Tuning a nanobody against Entamoeba SRP19

The target is the putative signal recognition particle 19 kDa protein (SRP19) of Entamoeba, or possibly one domain of it. The site combines a strand near its N-terminus with the end of a helix and the loop and strand that follow.

Target sequence: MATQQKVDTSRWIVIYPAYIDSELTIAQGRKVSKEVSVKQPNVFDLKKACETLKVNFVLEKQRYSRQQWVMGRVRIQLKDENGVNITSFKNRITLIRAVAESVKNAREEAAKAQPAKKVGKK

The binder is a nanobody of 116 residues, starting from this sequence: EVQLVESGGGLVQAGGSLRLSCAASGSISDINNMGWYRQAPGKQRVVVASIFSNGDTNYSNSVKGRFTISRDNAKNTVYLQMNSLKPEDTAVYYCWLLKLTGWLYWGQGTQVTVSS

Structure prediction before any mutation:
Amino acid sequence: MATQQKVDTSRWIVIYPAYIDSELTIAQGRKVSKEVSVKQPNVFDLKKACETLKVNFVLEKQRYSRQQWVMGRVRIQLKDENGVNITSFKNRITLIRAVAESVKNAREEAAKAQPAKKVGKK
Amino acid sequence: EVQLVESGGGLVQAGGSLRLSCAASGSISDINNMGWYRQAPGKQRVVVASIFSNGDTNYSNSVKGRFTISRDNAKNTVYLQMNSLKPEDTAVYYCWLLKLTGWLYWGQGTQVTVSS
């Protein structure tokens, strides 16, 4: 029988999809340049980026409208419970840039794969 | 409810090898990562290795090049191949499973003892 606990993520770095959204201005919430941002990012883009960057993370639902949950956010662990840095990222903005770049790269790779599968006779 | 069953521990001479297994069952959808940590007597637990849903792996510096984590998704089982074992690797090894929601699970552990 497994023992369980809810991990304390209160000091983890919060990243919203808006931080890397090329369709938003800085005033609207974007945190990185449009060059490394993508259109209409979602929390699953962030999930895939966290997996690729090999960081511990959790997904959180966040109510955006009164009718239903909109997409949520991720919390990413930079330091362990003893305050020791466990990633190569020194700070929040460096982490956000890495996430944005990872999302952009993943979308570019997905776009290449689709054309290769569609072409007629193989 | 998650169930984790570790196996494969034991006594081995320095330089030897062991393979640990961790079978997961129950409510195991939405996995963030799985992995192994170890705890020696009187010491804090430390992460040894982890594996993410996409197959990417991470290792502590003390085991890089000697230990390999892998996963069989069909069996929901994670393995830790431990080569070139040292007395410093002596510990109870625990398998963990972290869900995307932040719930962390671990088993009862398996003892690894490396004699000099």

Every structure and binding outcome here comes from computation, not measurement. Residues are numbered sequentially along each chain, not by an antibody scheme.

In the starting model, the binder's CDR3 loop runs alongside target residues 3 to 7 and also reaches target L59. CDR1 meets target N56 and F57, while CDR2 covers the area around target E51 and K54. Each candidate is compared with the parent sequence, meaning the best design so far, and all mutations are in the binder.

Binder D56, in CDR2, rests against target K54. True or false: D56E would cost the binder some of its predicted binding. False; it is predicted to gain binding. E56 keeps the contact and adds a salt bridge to K54, probably because glutamate carries the same charge on a longer arm. A few contacts elsewhere fade, including a hydrogen bond from binder N33 to target N56. D56E enters the parent sequence.

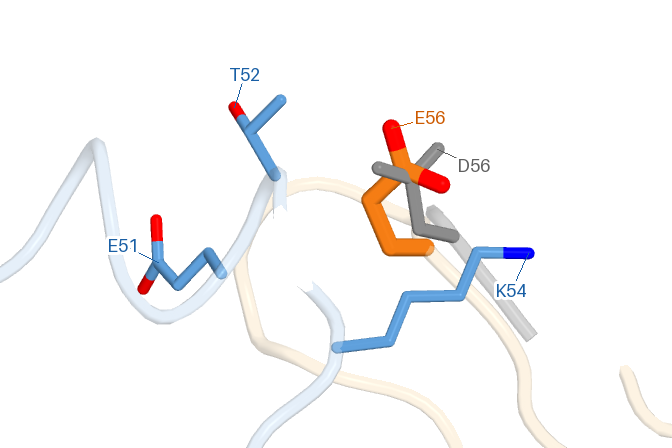
D56E near target E51, T52 and K54, with the old side chain in gray, the new one in orange and target residues in blue. Only one of the repeated predictions is pictured each time, with dashes for its possible hydrogen bonds; a bond that most other predictions lack is treated as absent in the text.

Next door, binder T57 hydrogen-bonds to target K54 through its backbone. Does T57Y reduce the predicted affinity? No, it seems steady. Tyrosine makes the same backbone bond, and despite some reshuffling of nearby contacts, its ring finds no partner. The side chain appears to matter little here, and the parent sequence keeps T57.

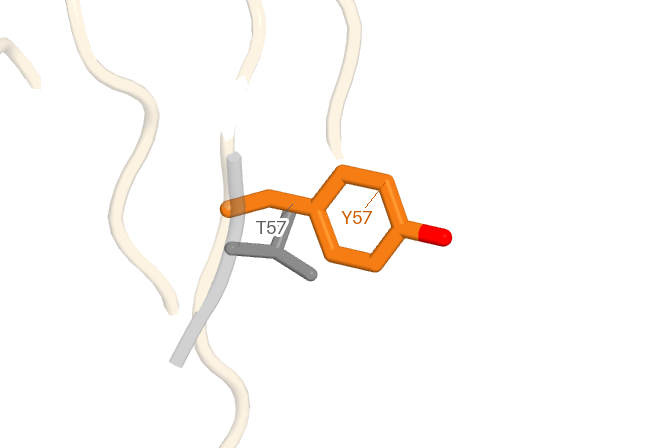
T57Y, with no target residue close enough to be drawn.

Binder N58, also in CDR2, lies against target K54 and hydrogen-bonds to its backbone. Would the N58A variant hurt the binder's grip? Yes, it is expected to weaken binding. Alanine makes no lasting contact with the target, and the likely cost is the loss of the amide that reached the K54 backbone. N58 stays.

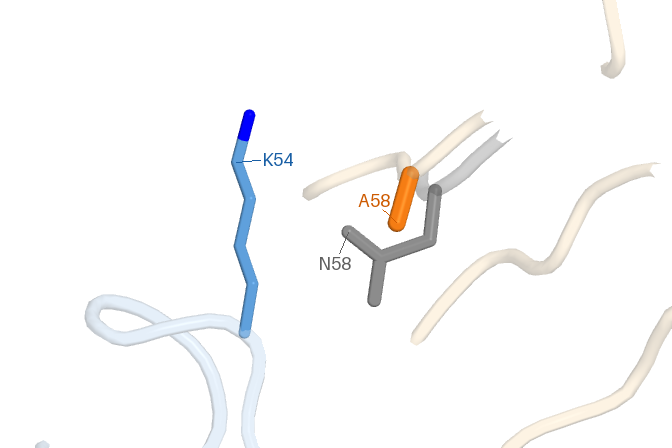
N58A beside target K54.

Binder S53 in CDR2 forms a hydrogen bond with target E51. True or false: S53K would give up some binding. True, binding is lost in the prediction. A lysine near a glutamate sounds attractive, but K53 only grazes E51. A short hydroxyl side chain seems better placed for this partner than a long charged one, and S53 is kept.

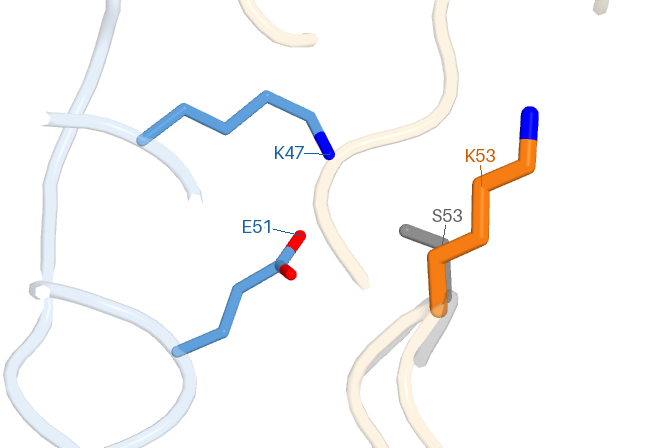
S53K with target K47 and E51.

The ring of binder F52, in CDR2, sits against target E51, K54 and F57. Does F52K lower affinity? Yes, the computed affinity drops sharply. The variant has no reliable modelled pose, so its contacts cannot be read. Lysine presumably cannot replace a broad, flat ring that covers both a target phenylalanine and the carbon stems of charged side chains. F52 remains.

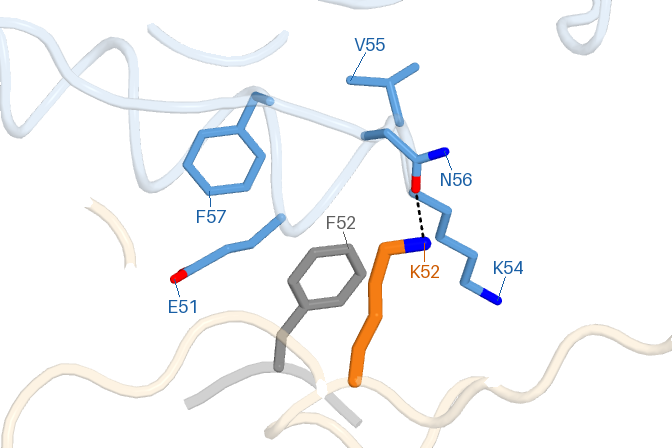
F52K among target E51, K54, V55, N56 and F57.

Binder S29 in CDR1 has no regular contact with the target, while binder N54 in CDR2 leans on target E51. Would S29F together with N54S hurt the grip? No, the pair is predicted to improve it. F29 also stays clear of the target, S54 still touches E51, and binder E56 now meets E51 too. The smaller serine may let CDR2 settle against the helix, but neither mutation can be credited alone. Both join the parent sequence.

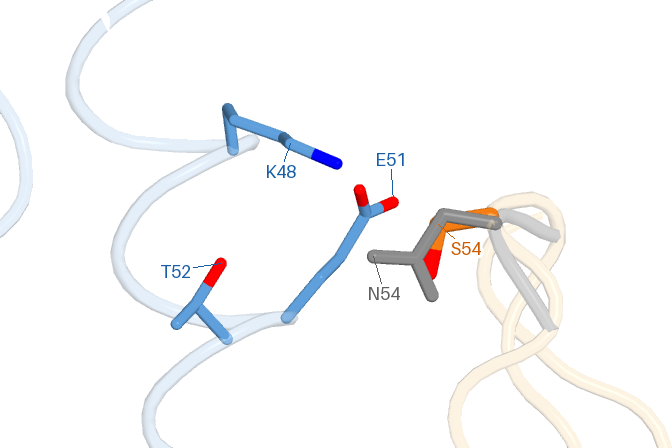
N54S near target K48, E51 and T52.

In this parent sequence, binder N33 in CDR1 has no stable partner on the target. True or false: N33K would cost some binding. False; the prediction is a gain. K33 hydrogen-bonds to target N56, restoring a link seen in the starting design. Lysine's slender, flexible chain may place its amine just where N56 can accept it. N33K is carried forward.

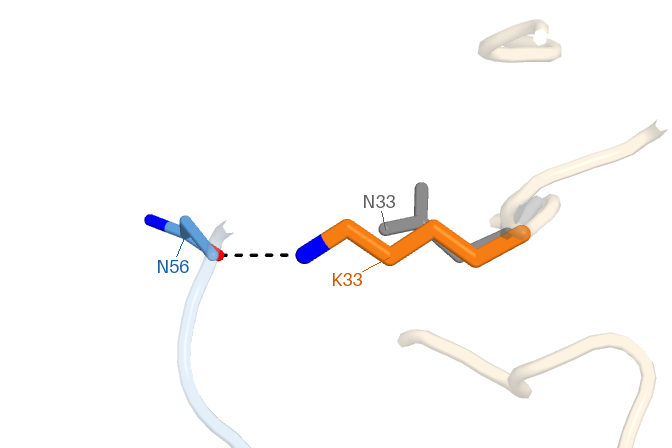
N33K beside target N56.

Its CDR1 neighbor, binder N32, touches target F57 and hydrogen-bonds to that residue's backbone. Does N32W reduce affinity? Yes, predicted affinity falls a long way. No trustworthy pose emerges. A plausible reading is that a bulky ring system does not fit where a small amide approaches the edge of the target strand. The parent sequence keeps N32.

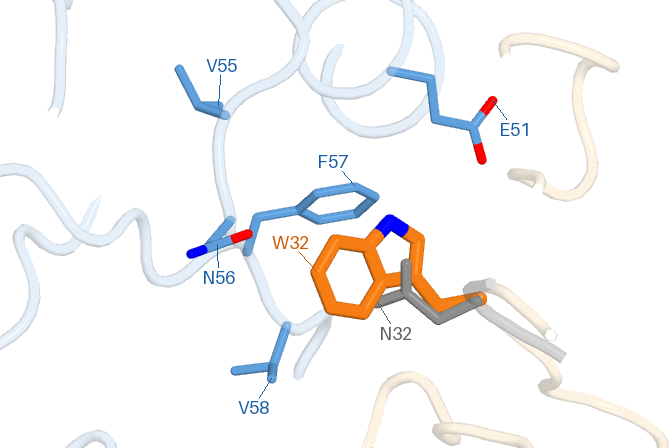
N32W with target E51, V55, N56, F57 and V58.

Binder K33 now supplies the hydrogen bond to target N56. Would the K33E variant hurt the grip? Yes, it is expected to weaken binding greatly. The model cannot place this candidate with any certainty. Glutamate reverses the charge and cannot donate a hydrogen bond as lysine does, and either change could contribute. K33 is retained.

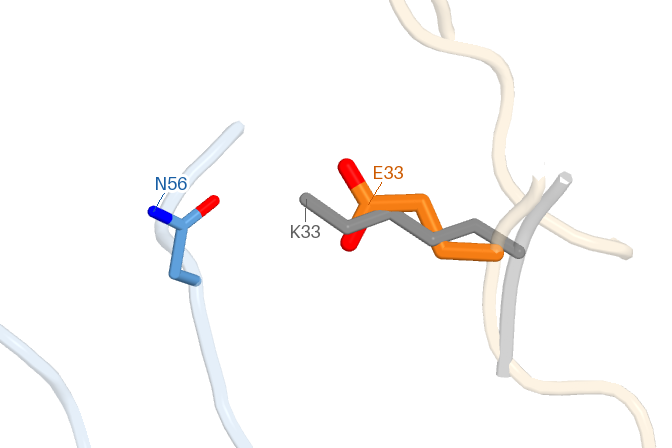
K33E next to target N56.

Binder N32 contacts target F57, and binder L100 in CDR3 nestles among target K47, F57 and L59 while pairing with the L59 backbone. True or false: N32Y with L100W would sacrifice binding. True, and the predicted loss is large. Both new residues keep the old contacts, but binder F52 loses target E51 and F57, and binder S54 loses E51. The added bulk may push CDR2 away, although the blame cannot be divided between the mutations. Neither is kept.

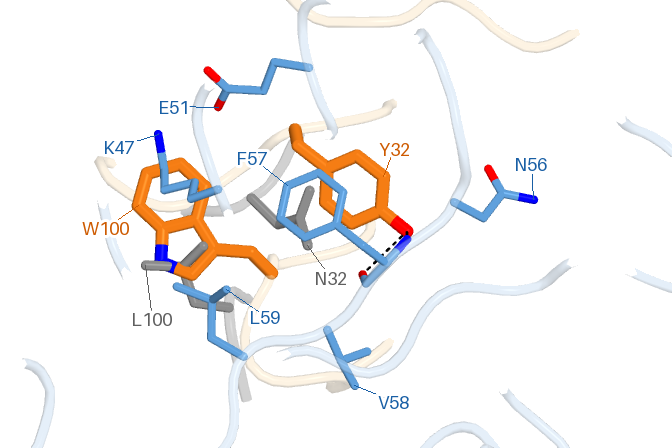
L100W and N32Y with target K47, E51, N56, F57, V58 and L59.

Further along CDR3, binder G102 makes a backbone hydrogen bond with the backbone of target V7, and binder W103 lies across target Q4, Q5 and K6. Does G102W with W103L reduce affinity? Yes, the computed affinity is far lower. There is no dependable pose to inspect. Losing glycine may prevent a backbone shape the loop needs, and leucine covers less surface than tryptophan, but these effects are not separated. The parent sequence stands.

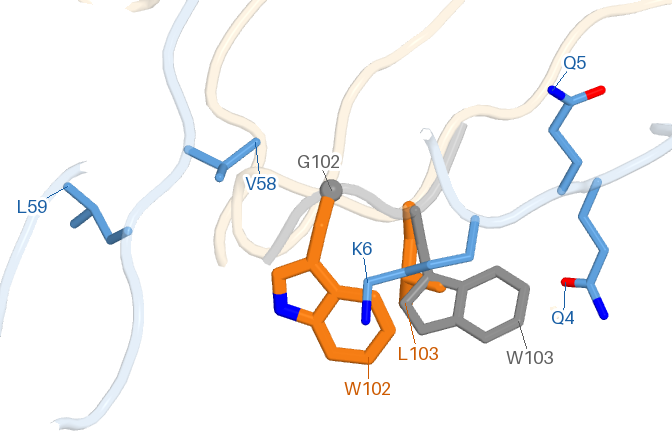
G102W and W103L laid onto the earlier design's pose, with target Q4, Q5, K6, V58 and L59.

Back in CDR2, binder F52 spans target E51, K54 and F57, and binder S54 touches E51. Would F52I with S54G hurt the grip? Yes, modelled binding becomes much weaker. I52 reaches only E51, G54 has no lasting contact, and the hydrogen bonds from binder S53 and T57 disappear. As with F52K, removing the ring may undermine this patch, though the glycine could also loosen the loop. Both mutations are dropped.

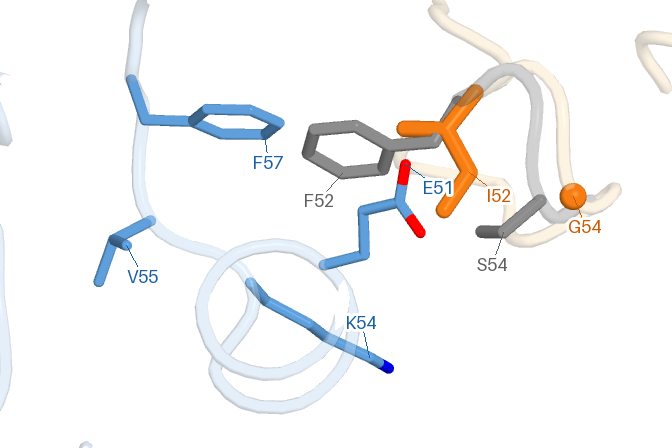
F52I and S54G near target E51, K54, V55 and F57.

Binder Y105, at the end of CDR3, rests on target Q4. True or false: Y105L would cost some binding. True, predicted binding declines. Leucine keeps Q4 and even adds target A2, but binder L104 loses its contact with target V7. Tyrosine may hold this stretch in better alignment with the target strand, so an extra contact need not mean a better design. Y105 stays.

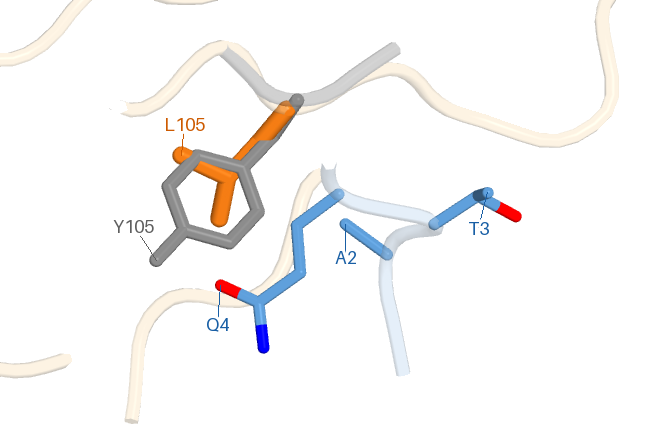
Y105L with target A2, T3 and Q4.

Binder L100 fills the space among target K47, F57 and L59. Does L100I reduce affinity? Yes, it seems to decrease in the prediction. Isoleucine preserves the backbone bond and side-chain contact with L59, but no longer meets K47 or F57. It has the same atoms as leucine and branches closer to the backbone, which suggests that shape matters here as well as hydrophobicity. L100 is kept.

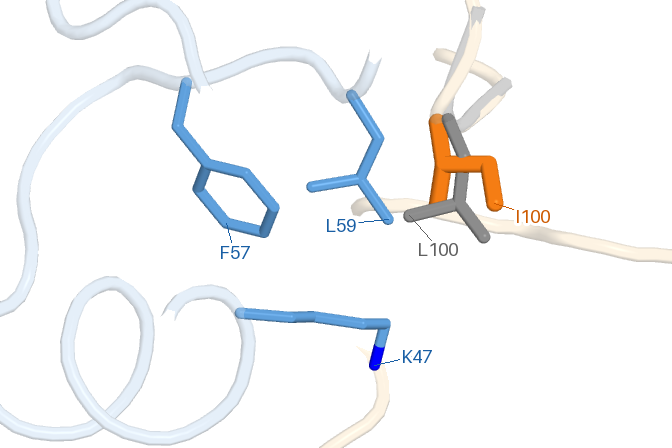
L100I with target K47, F57 and L59.

Binder K33 reaches from CDR1 to hydrogen-bond with target N56. Would the K33R variant hurt the grip? Yes, it is predicted to weaken binding severely. Arginine keeps both the positive charge and the bond to N56, so the contacts do not explain the loss. Its broader tip may fit poorly, and charge alone cannot account for lysine's advantage. K33 remains in place.

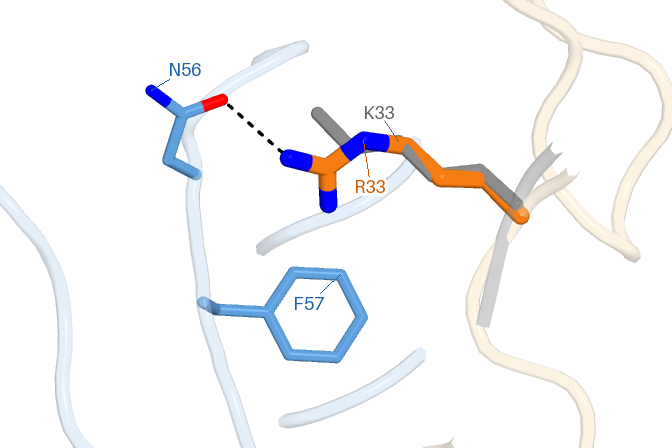
K33R near target N56 and F57.

In CDR3, binder L98 only brushes target V7 and F57, while binder L104 touches V7 and pairs with the backbone of target Q5. True or false: L98S with L104I would cost binding. True, much of the predicted binding is lost. I104 keeps its predecessor's contacts, S98 makes no consistent ones, and binder S53 loses its bond to target E51. L98 may support the loops more than its light contact suggests, but the altered shape at 104 could also matter. Neither mutation is adopted.

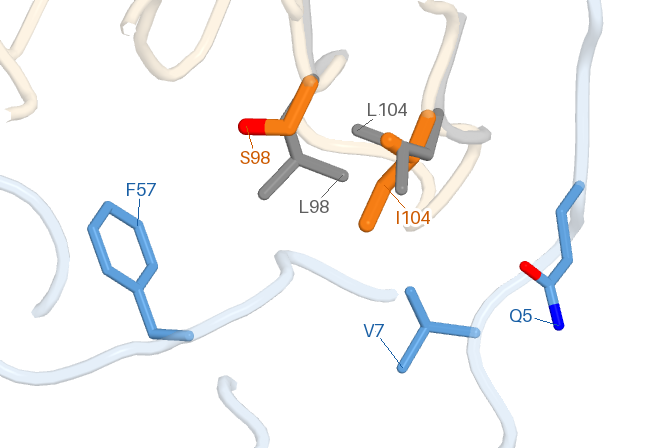
L104I and L98S with target Q5, V7 and F57.

Binder F29 in CDR1 has no regular target contact, and binder E56 in CDR2 now lies against target E51. Does F29S with E56S reduce affinity? No, the computed affinity seems steady. S29 stays off the target, while S56 hydrogen-bonds to the E51 backbone. This suggests that neither the ring at 29 nor the charge at 56 is essential in this setting, though opposing effects could cancel. The parent sequence is unchanged.

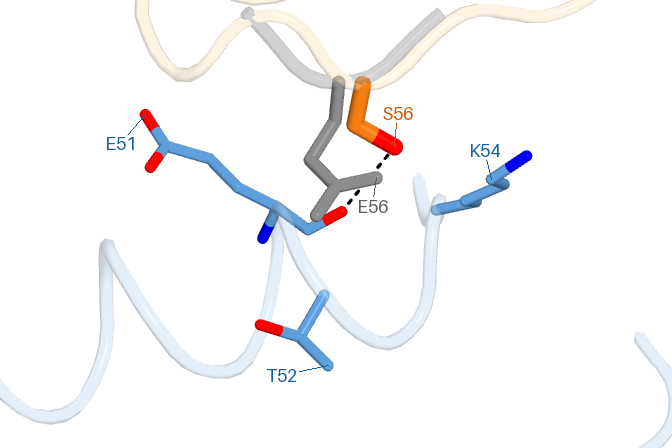
E56S near target E51, T52 and K54.

The best design overall carries S29F, N33K, N54S and D56E. It has a confidently modelled interface and is predicted to bind far better than the starting nanobody.

Final sequence: EVQLVESGGGLVQAGGSLRLSCAASGSIFDINKMGWYRQAPGKQRVVVASIFSSGETNYSNSVKGRFTISRDNAKNTVYLQMNSLKPEDTAVYYCWLLKLTGWLYWGQGTQVTVSS

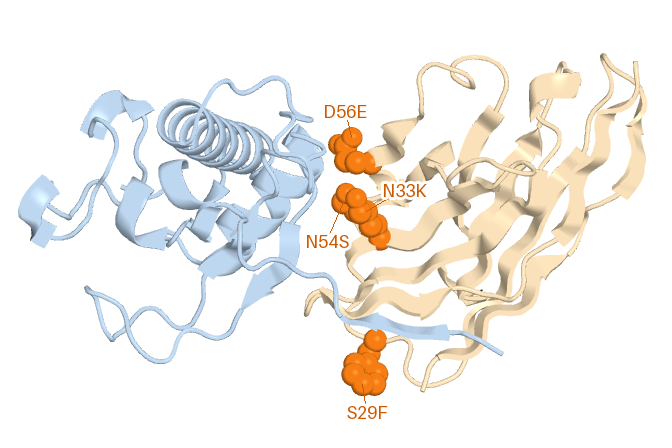
The final complex, with the target in pale blue, the binder in pale orange and side chains that differ from the start as orange spheres.

The predictions favor a binder that pairs backbones with this target. Binder G102, L104 and W106 bond to target V7, Q5 and T3, and binder L100 bonds to L59. Along the N-terminal strand, the favored design keeps glycine at binder position 102 and aromatic side chains at 103, 105 and 106. The evidence is most direct for Y105, since G102 and W103 are changed only together and W106 is untested.

Around target F57, the predictions favor close-fitting side chains on the binder: a phenylalanine ring at 52, leucine at 100 and a small amide at 32. Polar contacts are best served by lysine at binder position 33 for target N56, serine at 53 for target E51, and asparagine over alanine at 58 near target K54. Serine at 54 belongs to a favorable pair, while positions 29, 56 and 57 look more tolerant.

The models argue against large aromatics at binder position 32, removing the ring at 52, lysine at 53, glutamate or arginine at 33, and the combined replacement of L98 and L104. Even conservative swaps deserve caution, as L100I and K33R both lower predicted binding.